# Binder edits against Arachnia propionica Cas1

The target was the CRISPR-associated endonuclease Cas1 from Arachnia propionica.

Target sequence: MAFTVRSKQPPRDVLNAALSFLYTILLGECVTALGATGLDPDMGVLHADHDTRPSLALDLMEEFRPLVVDHVVVTAARKHVLTASHGREVADKGGIFLTAAGRELMLDAYERRMLTCVAGALDDFRSTRRGHLYQQAQRLRAAIMDPEQKWTGLAWR

Starting minibinder sequence: MSEEVEEFLRLFRRANVRFGVDANGRRAEGDPDAREFASLILDAFRAFLRFQESRGPASGSRRFRELVDALRRLERFLLRVAREE

Structure prediction before any mutation:
Amino acid sequence: MAFTVRSKQPPRDVLNAALSFLYTILLGECVTALGATGLDPDMGVLHADHDTRPSLALDLMEEFRPLVVDHVVVTAARKHVLTASHGREVADKGGIFLTAAGRELMLDAYERRMLTCVAGALDDFRSTRRGHLYQQAQRLRAAIMDPEQKWTGLAWR
Amino acid sequence: MSEEVEEFLRLFRRANVRFGVDANGRRAEGDPDAREFASLILDAFRAFLRFQESRGPASGSRRFRELVDALRRLERFLLRVAREE
Repeated sequence: MAFTVRSKQPPRDVLNAALSFLYTILLGECVTALGATGLDPDMGVLHADHDTRPSLALDLMEEFRPLVVDHVVVTAARKHVLTASHGREVADKGGIFLTAAGRELMLDAYERRMLTCVAGALDDFRSTRRGHLYQQAQRLRAAIMDPEQKWTGLAWR
Repeated sequence: MSEEVEEFLRLFRRANVRFGVDANGRRAEGDPDAREFASLILDAFRAFLRFQESRGPASGSRRFRELVDALRRLERFLLRVAREE
């Protein structure tokens, strides 16, 4: 194949495999951050006293998915870090899997992006992107536990 | 973030590298641990969606407890496979 001449990007199925891999990781982080009261005995009593829930969980996923995951995968493809060699076809499954090396590369890039300090969406406070994700999850838990709390969505720049 | 949450997430990320997913998000079916991991993730995700969509305090509290229970089952799995690794 003459990939070095005409194509600088991995096949679409390899891109989709990388996206699916990192979406799963991000999903787990979001769900865990929101449910952490069961894993931390110092958390307060849950109050779920409203007819509606803040859309924080959906907003959390949708804000961080393009901010972190889509950016990481596209950047890795553009810089030739993620290539066709990181996909492996499995005939009995009908799709492309990331190789173990591809999964490590994507996790490493994801971790670097999550651990980079940036200014907060609501103020000038600086924290890692993971710190901002966790802070937003804590705001949702506080709103659920204290009916006087108000939810404010994020707007990233 | 508490040390327990950080350790849970570290183990979760390592399990995702170990068991992997395909382009459609499926895990290898021949590995009983991969199947269990996939089932536990799905349980946690569905519990999360039910909690998010719940209305009223009684339903919300019930769904949140279901989410916590699903995360505790996933935590036990993660600790087990990390010990066997």

Nothing here was measured; every structure and every effect on binding is a computed prediction.

1. With Q52V in the binder's second helix, predicted affinity was lower. Neither the start nor this design could be placed reliably on the target, so no contact explains the drop. The starting sequence remained the working design.

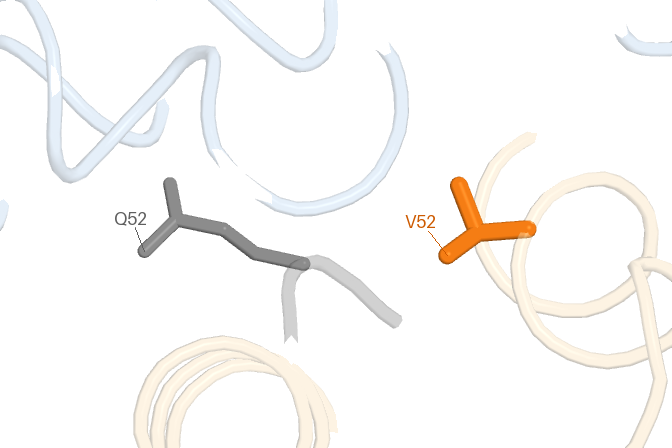
Q52V, with the old binder laid onto the new pose, the old side chain gray and the new one orange; target residues, blue in close-ups, are too distant to appear. Here and below, any dashes link polar atoms that lie close in one sampled model; the discussion ignores those that don't recur across predictions.

2. The design carrying V21Y/A23V/F51L/R72F was predicted to underperform the working design. It enlarged two loop residues, trimmed an aromatic in helix 2 and swapped a charge for a ring in helix 3. Without a dependable pose, none could be singled out, and all were dropped.

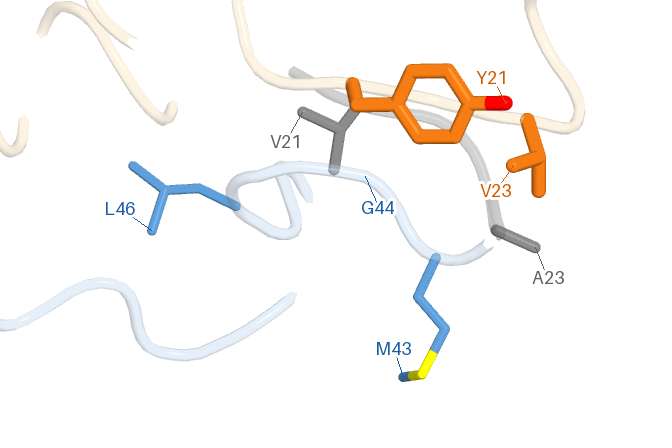
V21Y and A23V near target M43, G44 and L46, with the old binder laid onto the new pose.

3. As far as modelled binding went, D22K was detrimental. It reversed a charge in the loop after helix 1, but the docking was too uncertain to identify a partner for either side chain.

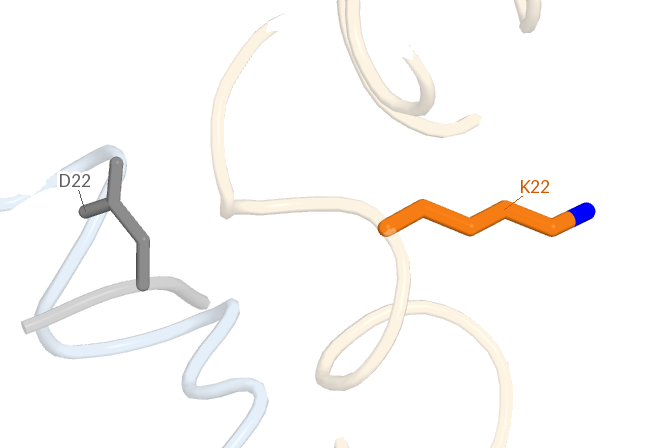
D22K in an overlay on the new pose, with no target residue near enough to draw.

4. For V21L, expected binding moved downward. The longer hydrophobic side chain in that same loop left the binder's placement unresolved, and the working design kept its valine.

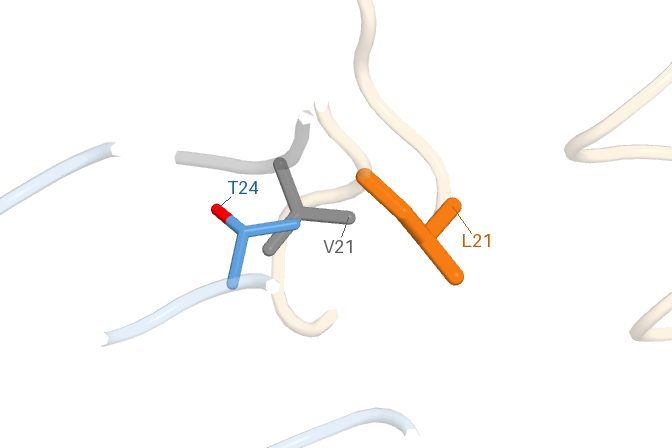
V21L and target T24, in an overlay on the new pose.

5. Once R13E/R14Y/V17W/R55T was in the sequence, computed affinity fell. The edits removed two arginines from helix 1 and one from the loop after helix 2, while adding aromatic bulk to helix 1. There were no trustworthy contacts to interpret, and the set was discarded.

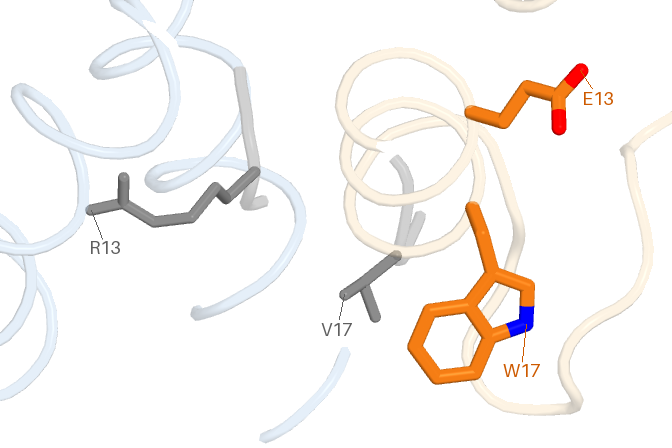
R13E and V17W in an overlay on the new pose, with no target residue in range.

6. A design with L9N/F12H/P57A/A58T fell short of the working design in predicted binding. Two hydrophobic positions in helix 1 became more polar, and the beginning of helix 3 changed. The pose stayed uncertain, leaving the cause open and the starting sequence in place.

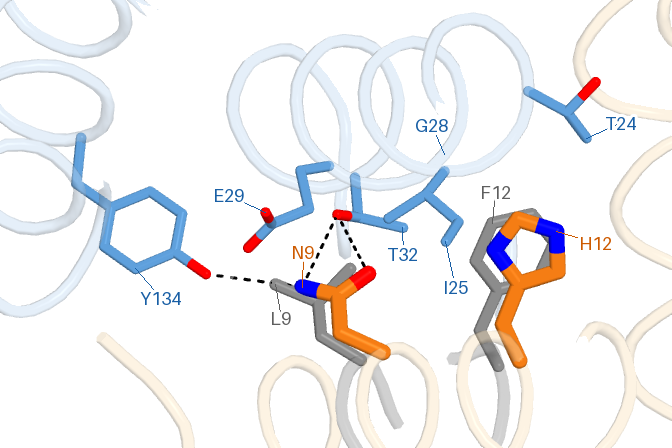
L9N and F12H with target T24, I25, G28, E29, T32 and Y134.

7. For predicted binding, F12W was highly beneficial. The binder now had a well-defined pose, in which W12 on helix 1 lay against target T24, I25 and G28 and hydrogen-bonded to the I25 backbone. A glycine leaves room on a helix surface for a broad ring, and tryptophan offers an NH donor that phenylalanine lacks, so both shape and hydrogen bonding probably helped. This became the working design.

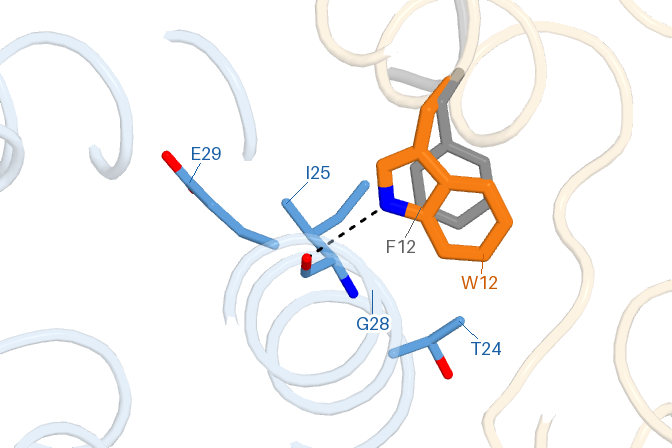
F12W with target T24, I25, G28 and E29.

8. With Q52A, the predicted direction was sharply downward. Binder Q52 in helix 2 had rested against target L58, and the alanine design had no reliable pose. A methyl group may have been too short to maintain that contact, although this seems a thin explanation for so large a loss. The edit was dropped.

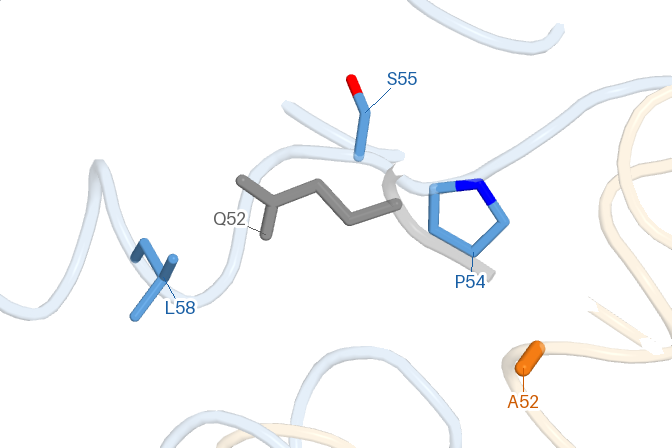
Q52A laid onto the earlier pose, with target P54, S55 and L58.

9. Once F51D was introduced, modelled affinity was much lower. The helix 2 phenylalanine had leaned on target P54, and with aspartate the docking became uncertain. Aromatic rings pair well with proline, whereas a carboxylate is costly to bury, which plausibly accounts for the loss. The binder kept F51.

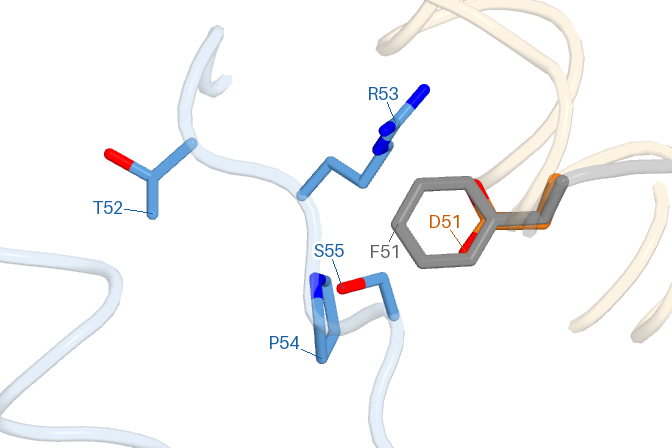
F51D laid onto the earlier pose, with target T52, R53, P54 and S55.

10. The design carrying E75I was predicted to bind far less well than the working design. Binder E75, in helix 3, had only grazed target L39, yet the isoleucine design lost its defined pose. The contacts do not explain this, and the glutamate stayed.

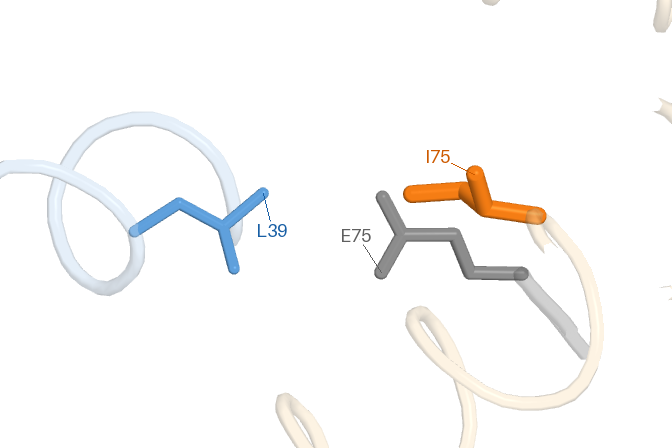
E75I beside target L39.

11. In terms of computed binding, E4L was strongly detrimental. Binder E4, early in helix 1, had made only glancing contact with target L39 and D40. Removing an acid near another acid might have looked helpful, but the leucine design could not be placed with confidence, for reasons the contacts leave unclear. It was set aside.

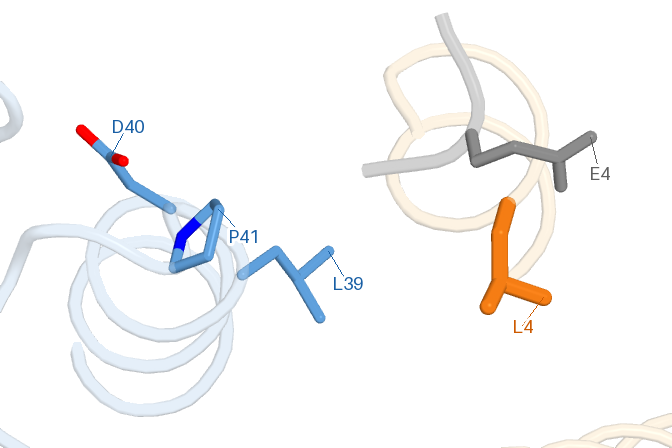
E4L with target L39, D40 and P41.

12. V17F sent expected binding steeply downward. In helix 1, binder V17 had nestled against target E104 and L107, with a backbone hydrogen bond to target R103. With phenylalanine there was no dependable pose, perhaps because the ring was too large for that close approach. Valine was retained.

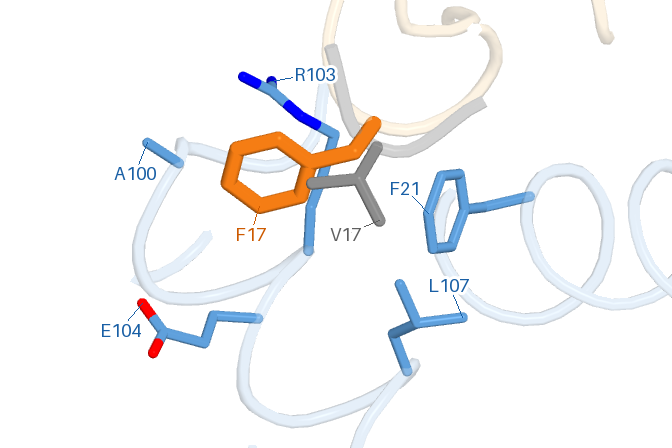
V17F with target F21, A100, R103, E104 and L107.

13. With R13E in the sequence, predicted affinity was far lower. Binder R13 in helix 1 had lain along target I25, L107 and E111, forming a salt bridge with E111 despite the nearby positive charge of target R130. The glutamate design had no settled pose, possibly because it brought an acid up against target E111. The working design was unchanged.

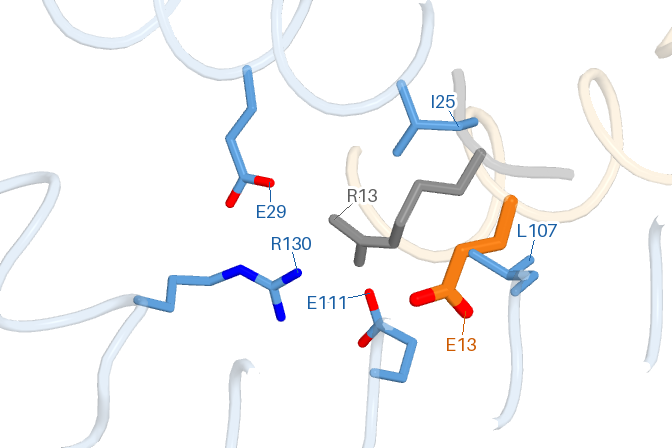
R13E laid onto the earlier pose, with target I25, E29, L107, E111 and R130.

14. The design carrying G30D far outperformed the working design in modelled binding. The loop glycine had made no consistent target contact, whereas aspartate formed a salt bridge with target K93. Elsewhere, binder M1 gained contact with target R130, and binder N16 a backbone hydrogen bond to target R103. The charge pair probably helped anchor the loop, and replacing glycine may also have stiffened it. G30D joined F12W in the working design.

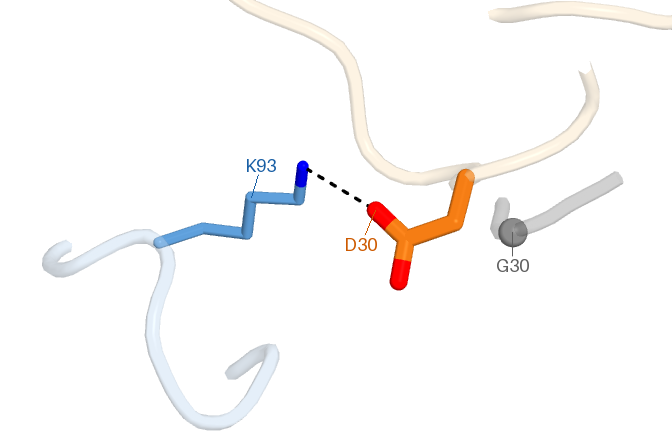
G30D beside target K93.

15. As for predicted binding, F8Y/W12F/A28I/F48L was very detrimental. Binder position 8 in helix 1 still touched target T32, and loop position 28 still touched target F97. Binder F12, however, kept only target G28, losing T24, I25 and the hydrogen bond. In helix 2, F48 had covered target L27, C30, V31, L34 and M61, while leucine reached only target A57. The pose shifted: binder L9 met target Y134 and binder R13 paired with target E29, but the recent gains at binder M1 and N16 disappeared, as did a contact between binder F51 and target L34. Given design 7, losing tryptophan likely contributed, though the edits were not separated here. None was kept.

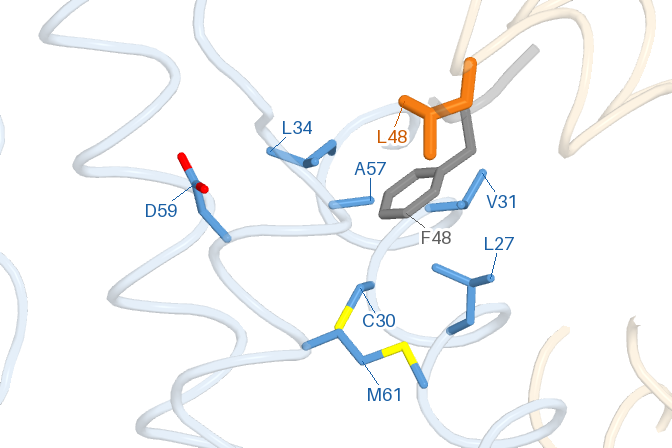
F48L with target L27, C30, V31, L34, A57, D59 and M61.

16. For N16L/F48A/Q52V/S61R, the direction of predicted binding was upward. In helix 1, N16 had touched target F21 and I25; leucine lay on target T24 and I25, without the backbone bond to R103. In helix 2, A48 retained only target V31. Binder Q52, which by then hydrogen-bonded to target D59 and the L60 backbone and touched L140, gave way to a valine against target I144. Position 61 in helix 3 only brushed target M145, before and after. Binder S2, V5 and F8 gained contacts with target M43, A36 and L39 respectively, while binder W12 lost its hydrogen bond and its contacts with target T24 and I25. Smaller helix 2 side chains may have let the binder settle differently, but no single edit can take the credit. All four entered the working design.

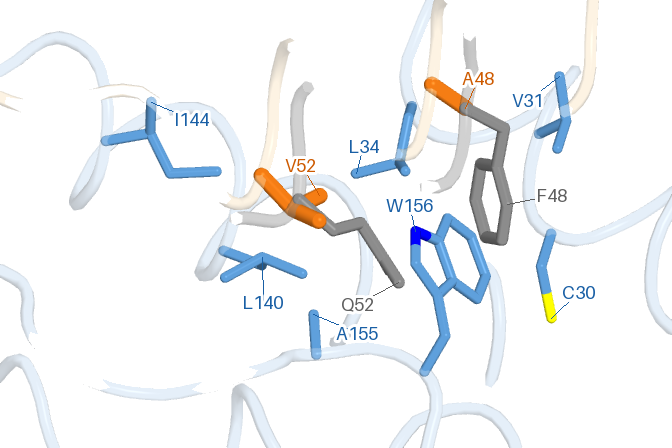
Q52V and F48A with target C30, V31, L34, L140, I144, A155 and W156.

17. Once R13A was in the sequence, computed affinity was essentially unchanged. Alanine at this helix 1 position still touched target L107 but gave up target I25 and the salt bridge to E111. Relief from repulsion by target R130 may have offset those losses. This suggests that R13E suffered more from adding an acid than from removing arginine. The working design kept R13.

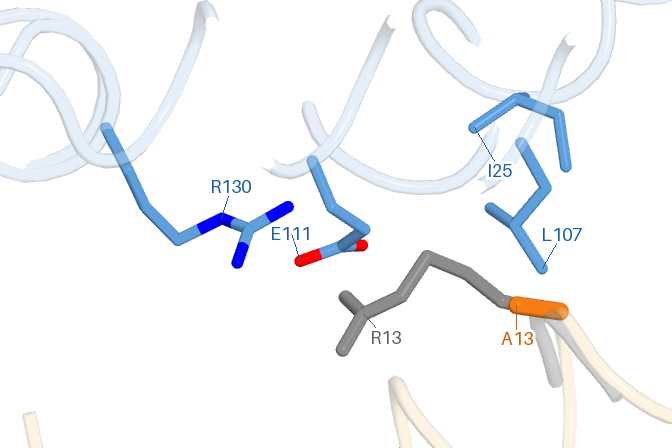
R13A with target I25, L107, E111 and R130.

The best design overall was design 16, carrying F12W/N16L/G30D/F48A/Q52V/S61R. It had a confidently modelled interface and was predicted to bind far better than the start.

Final sequence: MSEEVEEFLRLWRRALVRFGVDANGRRAEDDPDAREFASLILDAFRAALRFVESRGPASGRRRFRELVDALRRLERFLLRVAREE

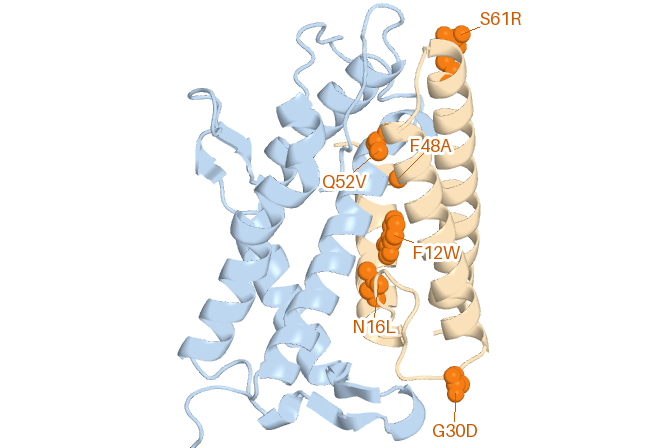
The final complex, with the target pale blue, the binder pale orange and side chains that differ from the start as orange spheres.

The predictions favor a hydrophobic binder face over the target stretch from T24 to L39, supplied here by binder V5, F8, L9, W12, L16, F45, A48, F64, L67, V68 and L71. The clearest individual preferences are tryptophan at binder position 12, over target G28, and aspartate at binder position 30, opposite target K93. They also favor a compact valine at binder position 17, against target L107, and phenylalanine over an acid at binder position 51, which ended beside target R141, I144 and M145. Binder L16, A48, V52 and R61 are supported only as a set, and Q52V alone was unfavorable in the starting sequence.

Binder position 13 accepts arginine or alanine, but the predictions argue against an acid there, a bulky ring at 17 or alanine at 52. They also disfavor the hydrophobic replacements tried at binder E4 and E75, even though those glutamates scarcely touched the target when they were edited.